Nanobody Variants Against Ribonuclease VapC

Target, ribonuclease VapC from Chloroflexota: MSDDIYFIDANVIMYAVGAAHPLKAPCAQIMADIGDQQIRSVTSVEVLQEILHRFSALKRRHDAITIVQRLAFLVDEVLPITPADMKRALTVHQQFDELMVRDSLHAATMLNHGLTRIVTADAHFDGLPGIVRIDPRHWQAHRTGMSAPA
Starting nanobody, numbered straight along the chain: QVQLQESGGGLVQAGDSLRLSCAASGRTFSLRAAGWFRQAPGKEREFVAGIILINDRTHYADFVKGRFTISRDNVKNTVYLQMNSLKPEDTAVYYCAAADSVFELLFLEDGLYWGQGTQVTVSS

Predicted complex (target, then binder):
Amino acid sequence: MSDDIYFIDANVIMYAVGAAHPLKAPCAQIMADIGDQQIRSVTSVEVLQEILHRFSALKRRHDAITIVQRLAFLVDEVLPITPADMKRALTVHQQFDELMVRDSLHAATMLNHGLTRIVTADAHFDGLPGIVRIDPRHWQAHRTGMSAPA
Amino acid sequence: QVQLQESGGGLVQAGDSLRLSCAASGRTFSLRAAGWFRQAPGKEREFVAGIILINDRTHYADFVKGRFTISRDNVKNTVYLQMNSLKPEDTAVYYCAAADSVFELLFLEDGLYWGQGTQVTVSS
Repeated sequence: MSDDIYFIDANVIMYAVGAAHPLKAPCAQIMADIGDQQIRSVTSVEVLQEILHRFSALKRRHDAITIVQRLAFLVDEVLPITPADMKRALTVHQQFDELMVRDSLHAATMLNHGLTRIVTADAHFDGLPGIVRIDPRHWQAHRTGMSAPA
Repeated sequence: QVQLQESGGGLVQAGDSLRLSCAASGRTFSLRAAGWFRQAPGKEREFVAGIILINDRTHYADFVKGRFTISRDNVKNTVYLQMNSLKPEDTAVYYCAAADSVFELLFLEDGLYWGQGTQVTVSS
């Protein structure tokens, strides 16, 4: 029953709907919790673009369109990407050499909207100031613990 | 342990309307989503419309283009599909489906409860 808001990275939906993988079940549970309104969820147009791109590159254009539409319907909010987000992303990218371009944009968008929690399999978000990564493998423990993260 | 029974199908002319009904019985308290799918001869079953039972939010396939409306009556445990401006390409067996999870209905089509289907035929 937390008021916490979770930014949902593209890899969560990709694993949830993809082929067999150790992360499929944890990510499917995250998606189920989103759909059943157990958590407050946000994503961004950049996440939707990434999904559209990846499935289209796999020659699955119809699936790409459907998944994007349904993800946009399912989450509580889809954030725009603005010039201010890009400006901040350049600073984040300069300061943190380990972040890929898209990750820097996700972090910037989150920071500009006061979001601190990202659900992602991407460990590059670990140690990023102002951002707390929730690993899908630890999702259930995170939800039931209610205690402060270590 | 959920049973779904569709009704309301039939033969109509292009431009006509039909209203399909899906009555749910059994262990319905666990259901989180319901919807309609259709299957034309020689084609795969495809999503038509869905409704989230906690908040009545609805989602439609693109081919619906505002012609169909999904709704429900919580007292009767019944889901409806109002189909207006019917076209010959809407000819199919229409299936009611329900799920214990919204994710299953919208993304997986796995673990769903299914009705037996009702035929809709639209002649030109």

Every structure and binding effect described here is computed, not measured, and would need experiments to confirm it.

1. Carrying His59 to Trp, Leu106 to Trp and Phe107 to Leu, the binder is predicted to bind far worse than the parent, here the starting design. In the parent, His59 in CDR2 lies against the target's Gln69, Arg70 and Phe73. Leu106 in CDR3 covers Phe73 and makes a backbone hydrogen bond to Arg70, while Phe107 reaches Ile13, Val17, Ile67 and Arg70. With the mutations, the model no longer places any of the three reliably. Two side chains grow and one shrinks, so a poorer fit is a likely reason, though no single mutation can be blamed. The parent stays.

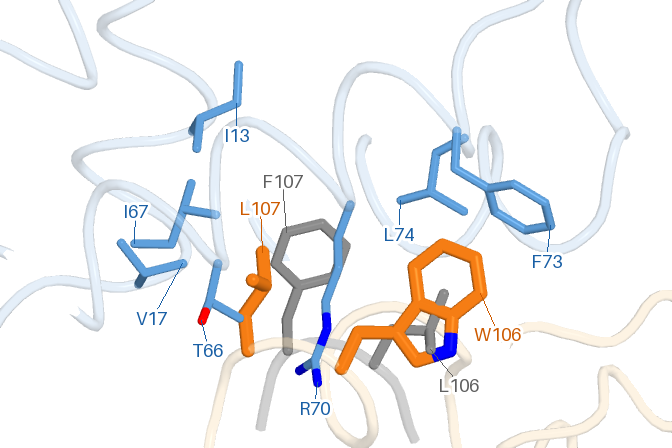
Leu106 to Trp and Phe107 to Leu, with the old side chains in gray, the new ones in orange and target residues, including Val17, Ile67, Arg70 and Phe73, in blue. Only one of the repeated predictions is pictured each time, with dashes for its possible hydrogen bonds; only those that persist from model to model count as bonds in the text.

2. Applied to this binder, Asp100 to Glu, Phe103 to Met and Leu106 to Ile are together predicted to be strongly detrimental to binding the target. All three sit in CDR3. Phe103 fills a nonpolar patch of the target made by Ala16, Val17, Ala28, Met31 and Ala32, and Leu106 lies on Phe73. Asp100 has only a marginal contact with Asp36. None of the replacements gets a dependable position in the model. Met and Ile are still nonpolar, so greasiness alone is probably not enough here; shape may matter too. The parent is unchanged.

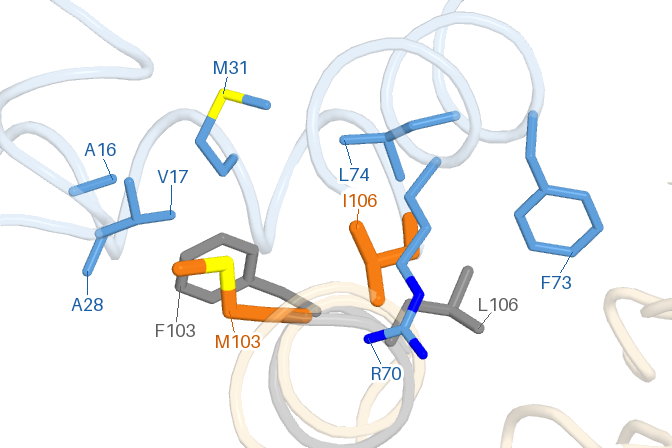
Phe103 to Met and Leu106 to Ile, near target residues Ala16, Val17, Ala28, Met31, Arg70 and Phe73.

3. Swap in Asn55 to Gln and Ser101 to Phe and the binder ends up, by prediction, a much weaker binder. Asn55 in CDR2 only grazes the target's Gln37, whereas Gln55 lies against it and hydrogen-bonds to it. In CDR3, Phe101 makes the same slight contacts with Ala32 and Asp36 as Ser101 did. Elsewhere, Val102 loses its backbone hydrogen bond to Asp36. That loss may outweigh the gain at Gln37, but the pair was tried together and the split is unknown. The parent stays.

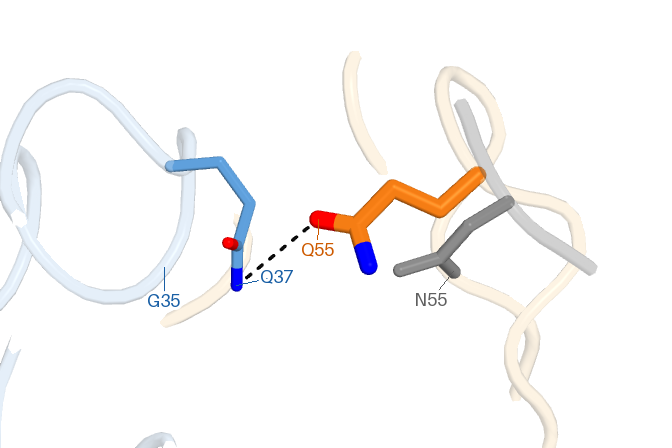
Asn55 to Gln, beside target residues Gly35 and Gln37.

4. Variant Arg32 to Tyr, Thr58 to Gly and Leu108 to Phe, scored against the target: a predicted loss in affinity, plain but not among the largest. Arg32 in CDR1 has a slight contact with the target's Asp36, and Tyr32 makes a fuller one. Position 58 in CDR2 touches Phe73 only lightly before and after. Phe108 in CDR3 adds faint contacts with Val17 and Lys24 to the one with Ala16, and Leu106 gains Leu74. The contacts therefore grow while the prediction falls. One possible reason is that Tyr32 gives up a positive charge facing an acidic residue. The parent is kept.

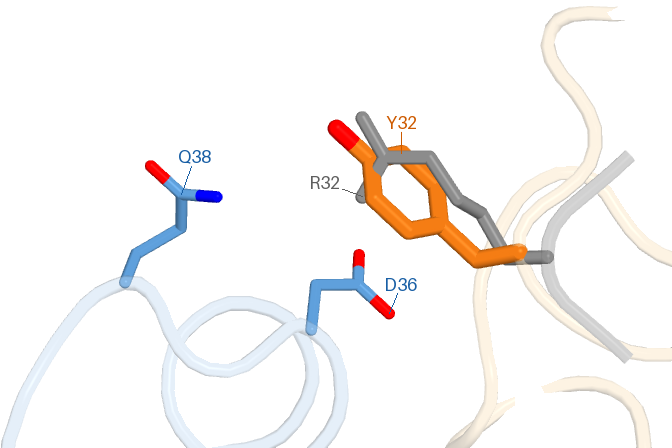
Arg32 to Tyr, near target residues Asp36 and Gln38.

5. Arg57 to Tyr, His59 to Gln, Asp100 to Arg and Val102 to Ser are, as a set, predicted to be strongly unfavorable for binding. Arg57 in CDR2 lies on the target's Phe73 and its side chain hydrogen-bonds to that residue's backbone; His59 covers Gln69, Arg70 and Phe73. In CDR3, Val102 sits against Gly35 and Leu74 and makes a backbone hydrogen bond to Asp36. The model cannot settle any of the four new residues. Three of the positions replaced carry substantial contacts, which probably explains the size of the drop, but not which mutation matters most. The parent stays.

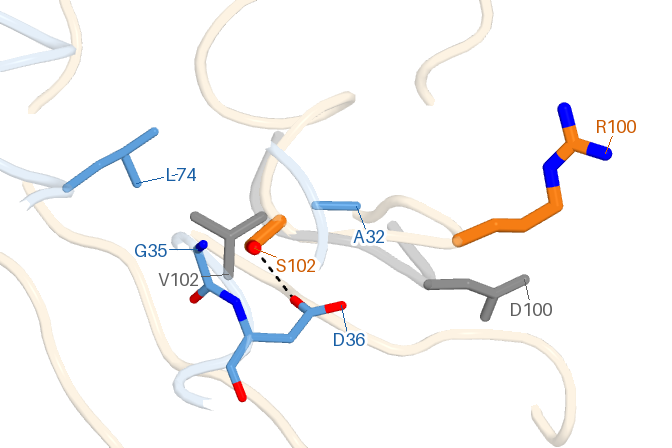
Asp100 to Arg and Val102 to Ser, near target residues Ala32, Gly35, Asp36 and Leu74.

6. Carrying Ser101 to Asp and Val102 to Pro, the binder is predicted to bind far worse than the parent. Both residues are in CDR3. Ser101 is on the edge of the target's Ala32 and Asp36, while Val102 holds Gly35 and Leu74 and makes the backbone hydrogen bond to Asp36. Neither new residue has a trustworthy placement. Proline lacks the backbone NH that other residues have, and Asp101 brings a negative charge near the acidic Asp36; either could hurt, and the variant does not separate them. The parent is unchanged.

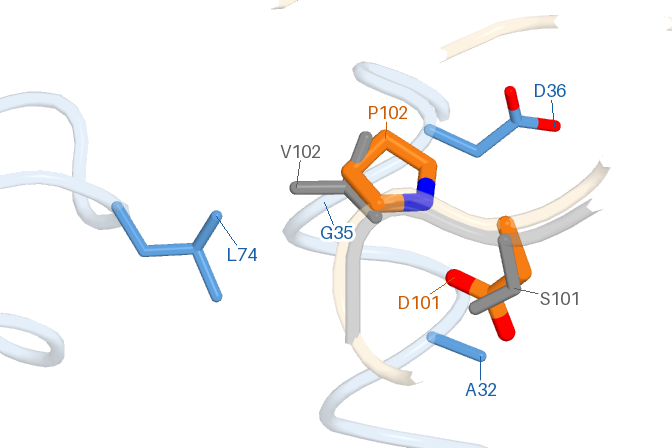
Ser101 to Asp and Val102 to Pro, near target residues Ala32, Gly35, Asp36 and Leu74.

7. Applied to this binder, Asp100 to Lys and Phe103 to Ala are together predicted to be strongly detrimental to binding the target. Phe103 touches five nonpolar target residues; Ala103 keeps only Met31. Lys100 loses even the slight contact Asp100 had with Asp36. There are gains nearby, as Phe107 reaches Met31 and the binder's Glu109 forms a salt bridge with the target's Arg70, but they do not rescue the prediction. The likely reason is that alanine is too small to fill the space left by the phenylalanine ring, with some doubt because Lys100 came along. The parent stays.

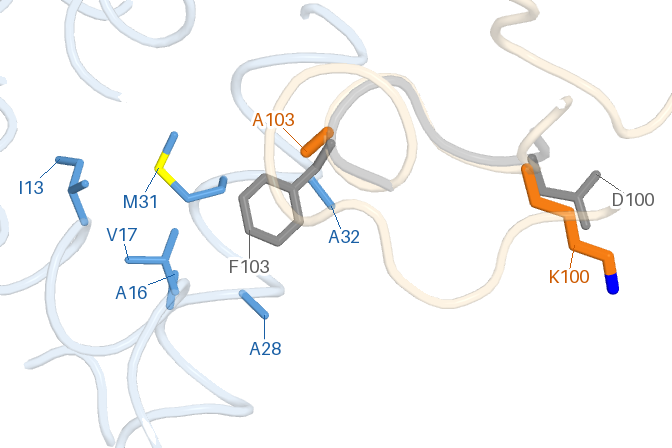
Asp100 to Lys and Phe103 to Ala, around target residues Ala16, Val17, Ala28, Met31 and Ala32.

8. Swap in Leu31 to Thr, Thr58 to Ala and Ser101 to Arg and the binder ends up, by prediction, a stronger binder. Position 31 in CDR1 has no lasting contact with the target in either form, and position 58 still only brushes Phe73. The visible change is at 101 in CDR3, where serine's faint touches become an arginine lying on Ala32 and hydrogen-bonding to Gln29. A long, polar side chain that can reach Gln29 is a plausible source of the gain, though the other two mutations cannot be ruled out. All three carry forward: the new parent has Thr31, Ala58 and Arg101.

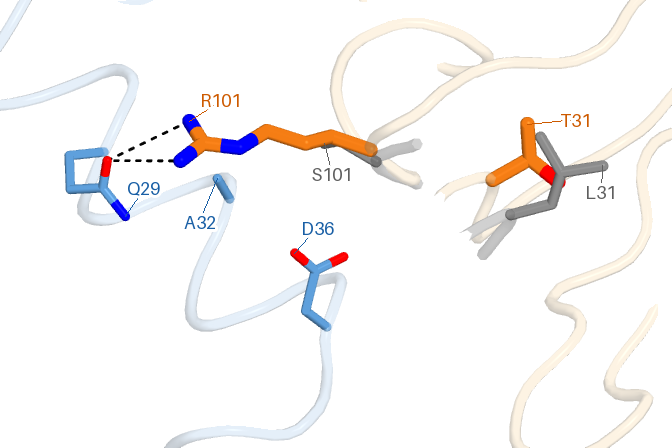
Leu31 to Thr and Ser101 to Arg, near target residues Gln29, Ala32 and Asp36.

9. Variant Asn55 to Asp, Ala58 to Thr, Arg101 to Ser and Leu108 to Phe, scored against the target: a large predicted loss in affinity. Two of these mutations restore the starting residues at 58 and 101. Ser101 falls back to slight contacts with the target's Ala32 and Asp36, without the hydrogen bond to Gln29. Asp55 gains a hydrogen bond to Gln37, Thr58 still only skims Phe73, and Phe108 trades a faint touch on Ala16 for one on Lys24. Losing the long arginine is a reasonable suspect, but four mutations moved at once. The parent keeps Arg101 and Ala58.

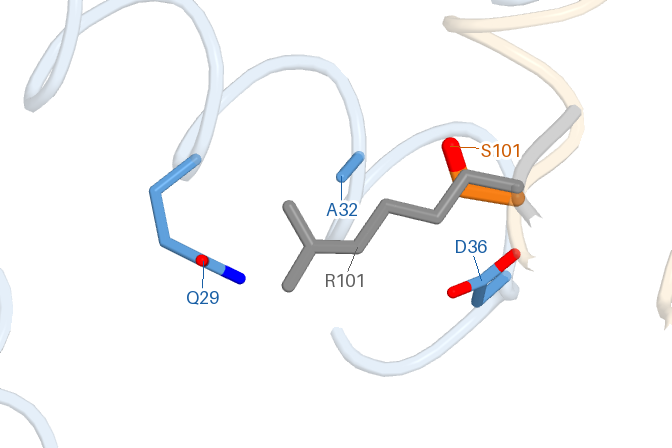
Arg101 to Ser, near target residues Gln29, Ala32 and Asp36.

10. Arg57 to Met and His59 to Ser are together predicted to be strongly unfavorable for binding. Both sit in CDR2. Met57 still lies on the target's Phe73 but loses arginine's hydrogen bond to the backbone there. Ser59 also keeps Phe73, yet gives up Gln69 and Arg70. Met57 cannot replace the polar contact and Ser59 is too small to replace the broad one, which together probably account for the fall. Their shares are not known. The parent stays.

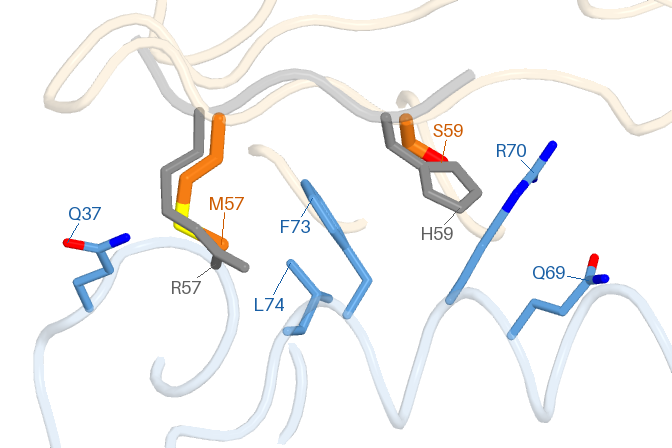
Arg57 to Met and His59 to Ser, near target residues Gln37, Gln69, Arg70, Phe73 and Leu74.

11. Carrying Arg57 to Gln, Ala58 to Gly, Phe103 to Tyr and Leu108 to Glu, the binder is predicted to bind far worse than the parent. Gln57 rests on the target's Phe73 without the hydrogen bond to its backbone, and Gly58 changes little. Tyr103 keeps most of the nonpolar patch, swapping Val17 for Ala32, and its side chain hydrogen-bonds to the backbone of Ala16. Glu108 drops a marginal contact with Ala16. The new bond from Tyr103 does not offset the rest; the lost Arg57 bond may be part of the reason, but the mutations are not separated. The parent is unchanged.

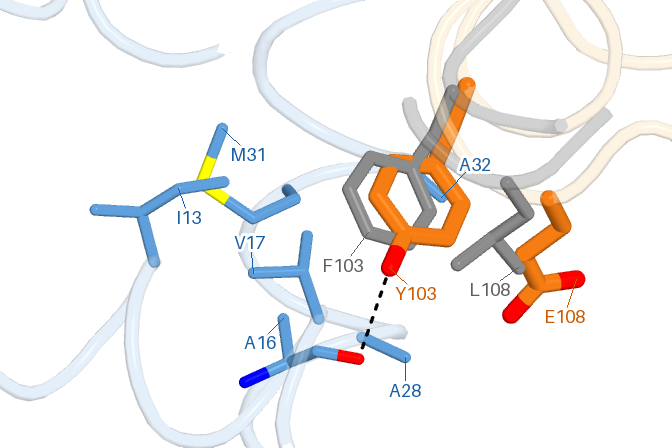
Phe103 to Tyr and Leu108 to Glu, around target residues Ala16, Val17, Ala28, Met31 and Ala32.

12. Applied to this binder, Arg101 to Pro, Phe103 to Met and Phe107 to Ser are together predicted to be strongly detrimental to binding the target. In this parent, Arg101 holds the target's Gln29 and Ala32, Phe103 fills the patch from Ala16 to Met31, and Phe107 spans Ile13, Val17, Ile67, Arg70, Leu71 and Leu74. The model gives none of the replacements a position worth trusting. Serine is small and polar, a poor match for the mostly nonpolar surroundings of Phe107, but all three positions changed together. The parent stays.

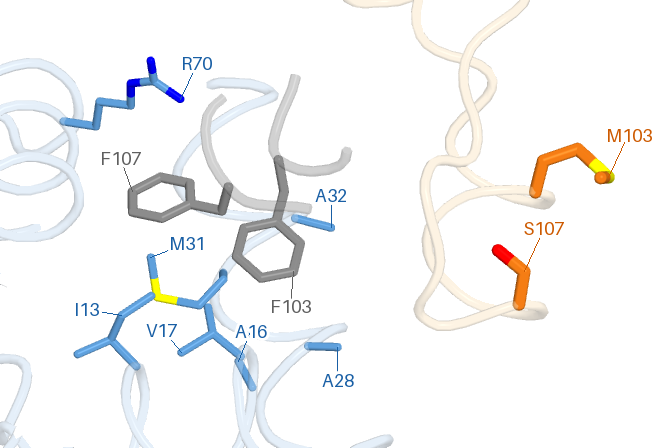
Phe103 to Met and Phe107 to Ser, with the variant laid onto the earlier design's pose near target residues Ala16, Val17, Ala28, Met31 and Arg70.

13. Swap in Arg101 to Tyr, Phe103 to Tyr, Leu105 to Gly and Leu106 to Asp and the binder ends up, by prediction, a much weaker binder. Leu105 has no lasting contact with the target, but its three companions in CDR3 do: Arg101 at Gln29 and Ala32, Phe103 in the nonpolar patch, and Leu106 on Phe73 with its backbone hydrogen bond to Arg70. All four new residues are left without a dependable placement. Asp106 puts a charge where a greasy side chain met Phe73, a likely but unisolated cause. The parent is kept.

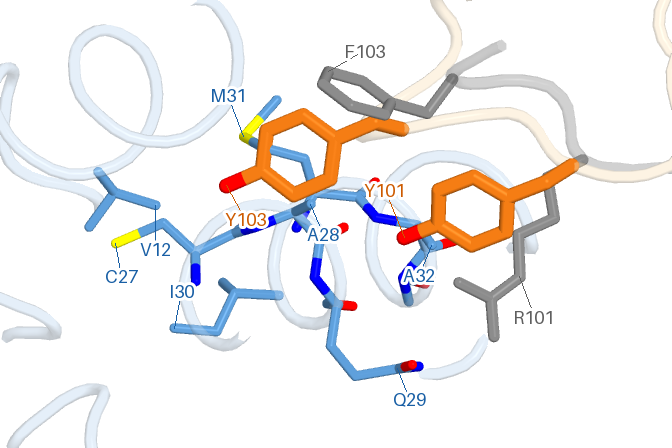
Arg101 to Tyr and Phe103 to Tyr, with the variant laid onto the earlier design's pose near target residues Ala28, Gln29, Met31, Ala32 and Asp33.

14. Variant Arg32 to Lys, Ala58 to Met, Phe103 to Leu and Phe107 to Gln, scored against the target: a large predicted loss in affinity. In this parent, Arg32 forms a salt bridge with the target's Asp36. Phe103 and Phe107 supply much of the nonpolar contact from CDR3, and Ala58 barely meets Phe73. The modelled positions of all four replacements are too uncertain to read. Removing two aromatic rings at once probably costs a good deal of nonpolar contact, but how much belongs to each cannot be told. The parent stays.

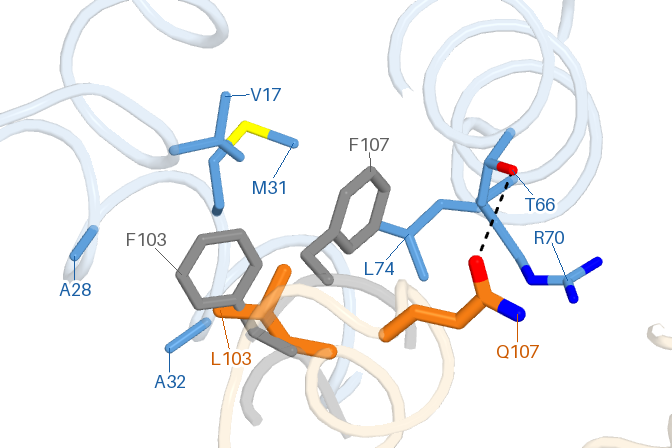
Phe103 to Leu and Phe107 to Gln, near target residues Val17, Ala28, Met31, Ala32, Arg70 and Leu74.

15. Phe29 to Ser, Ile52 to Val, Asp110 to Glu and Gly111 to Ser are together predicted to be favorable for binding. Only position 52, in CDR2, meets the target, and Val52 lies on Phe73 just as Ile52 did. Positions 29 in CDR1 and 110 and 111 in CDR3 have no lasting contact before or after. The change appears at the unmutated Arg101, which exchanges its hydrogen bond to Gln29 for one to the backbone of Ala32, a salt bridge with Asp33 and contact with Asp36. Pairing its positive charge with an acidic residue may help, but the contacts do not show which mutation prompts the shift. Ser29, Val52, Glu110 and Ser111 all join the parent.

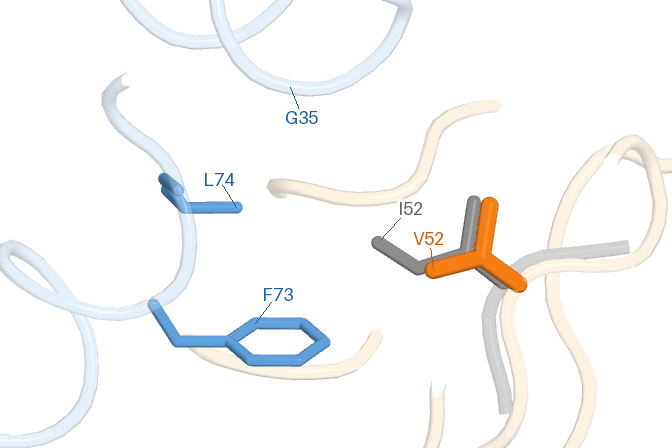
Ile52 to Val, near target residues Gly35, Phe73 and Leu74.

16. Carrying Arg32 to Lys, Ala58 to Tyr and Phe103 to Met, the binder is predicted to bind far worse than the parent. Lys32 retains the salt bridge with the target's Asp36, and Tyr58 still only grazes Phe73. Met103 keeps Ala28, Met31 and Ala32 but loses Val17. Arg101, though not mutated, loses its hydrogen bond to the backbone of Ala32, its salt bridge with Asp33 and its contact with Asp36. Those losses are the likeliest reason for the drop, though what sets them off is unclear. The parent is unchanged.

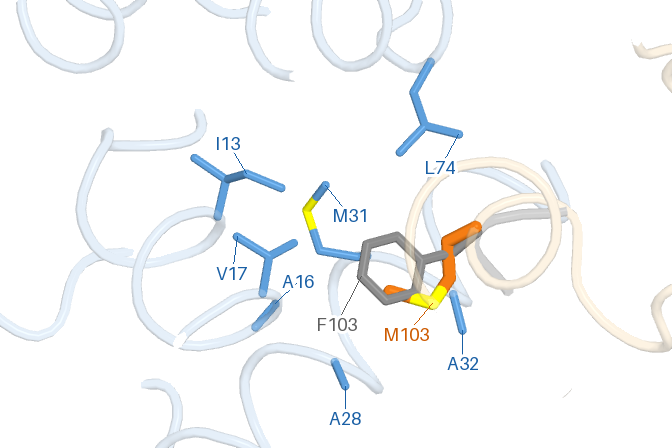
Phe103 to Met, around target residues Ala16, Val17, Ala28, Met31 and Ala32.

17. Applied to this binder, His59 to Phe and Leu106 to Glu are together predicted to be strongly detrimental to binding the target. His59 covers the target's Gln69, Arg70 and Phe73; in this parent, Leu106 lies on Arg70, Phe73 and Leu74 and makes its backbone hydrogen bond to Arg70. Neither new residue is placed with any certainty. Glu106 could in principle attract Arg70, but it also sets a charge against nonpolar Phe73 and Leu74, which may be the cost. Phe59 keeps a ring but loses histidine's polarity, so it may contribute too. The parent stays.

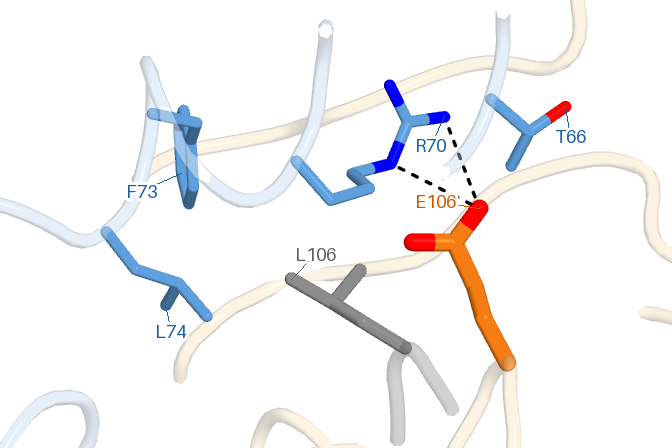
Leu106 to Glu, near target residues Thr66, Arg70, Phe73 and Leu74.

18. Swap in Ile54 to Arg and Leu108 to Asn and the binder ends up, by prediction, a stronger binder. Ile54 in CDR2 has no lasting contact with the target, while Arg54 lies against Gln37 and hydrogen-bonds to it. Position 108 in CDR3 is without steady contact either way, and Phe107 gives up Ile13. A long, polar side chain suits the polar Gln37 better than isoleucine, which plausibly explains the gain, although Asn108 came with it. Both mutations carry forward.

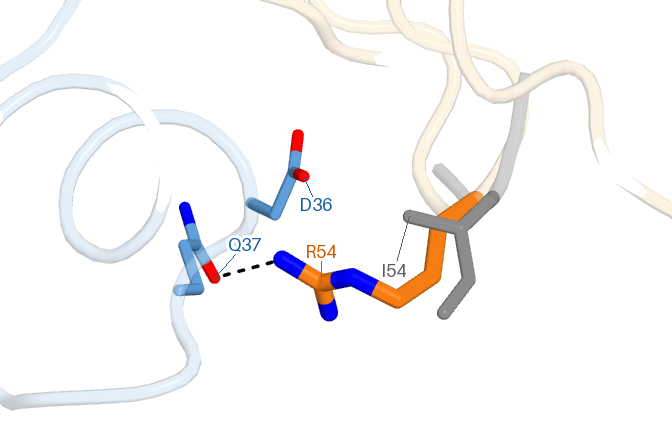
Ile54 to Arg, near target residues Asp36 and Gln37.

This last parent is the best design overall, and it is predicted to bind far better than the starting one: QVQLQESGGGLVQAGDSLRLSCAASGRTSSTRAAGWFRQAPGKEREFVAGIVLRNDRAHYADFVKGRFTISRDNVKNTVYLQMNSLKPEDTAVYYCAAADRVFELLFNEESLYWGQGTQVTVSS

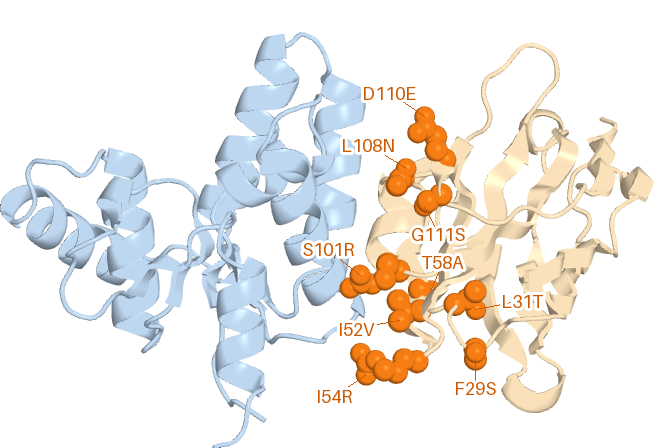
The whole final complex, with the target in pale blue, the binder in pale orange and the side chains that differ from the start as orange spheres.

What this target wants from a binder, as far as these predictions go, is a greasy CDR3 flanked by well-placed polar and positive side chains. The predictions favor keeping Phe103 in the patch of Ala16, Val17, Ala28, Met31 and Ala32: Met, Ala, Tyr and Leu all appear only in much weaker variants. Phe107 and Leu106 likewise favor staying as they are, and polar or charged replacements there look especially risky. Val102 is best left alone beside Gly35 and Asp36. In CDR2, Arg57 and His59 hold Phe73 and its neighbors, and no substitute tried at either appears in an improved variant. Since these mutations always came in company, each position's own share remains uncertain.

The gains point to long, positive side chains at the polar and acidic edge: Arg101 toward Asp33 and Asp36, and Arg54 toward Gln37. Arg32, facing Asp36, also seems worth keeping, though lysine there was never tested alone. Avoid a negative charge at 101, and do not count on an added hydrogen bond to make up for contacts lost elsewhere. Positions with little or no contact, such as 31, 58 and 108, tolerate some changes, but not demonstrably all: Ala58 and Asn108 came with gains, while bulkier residues at 58 and Phe or Glu at 108 came only with losses.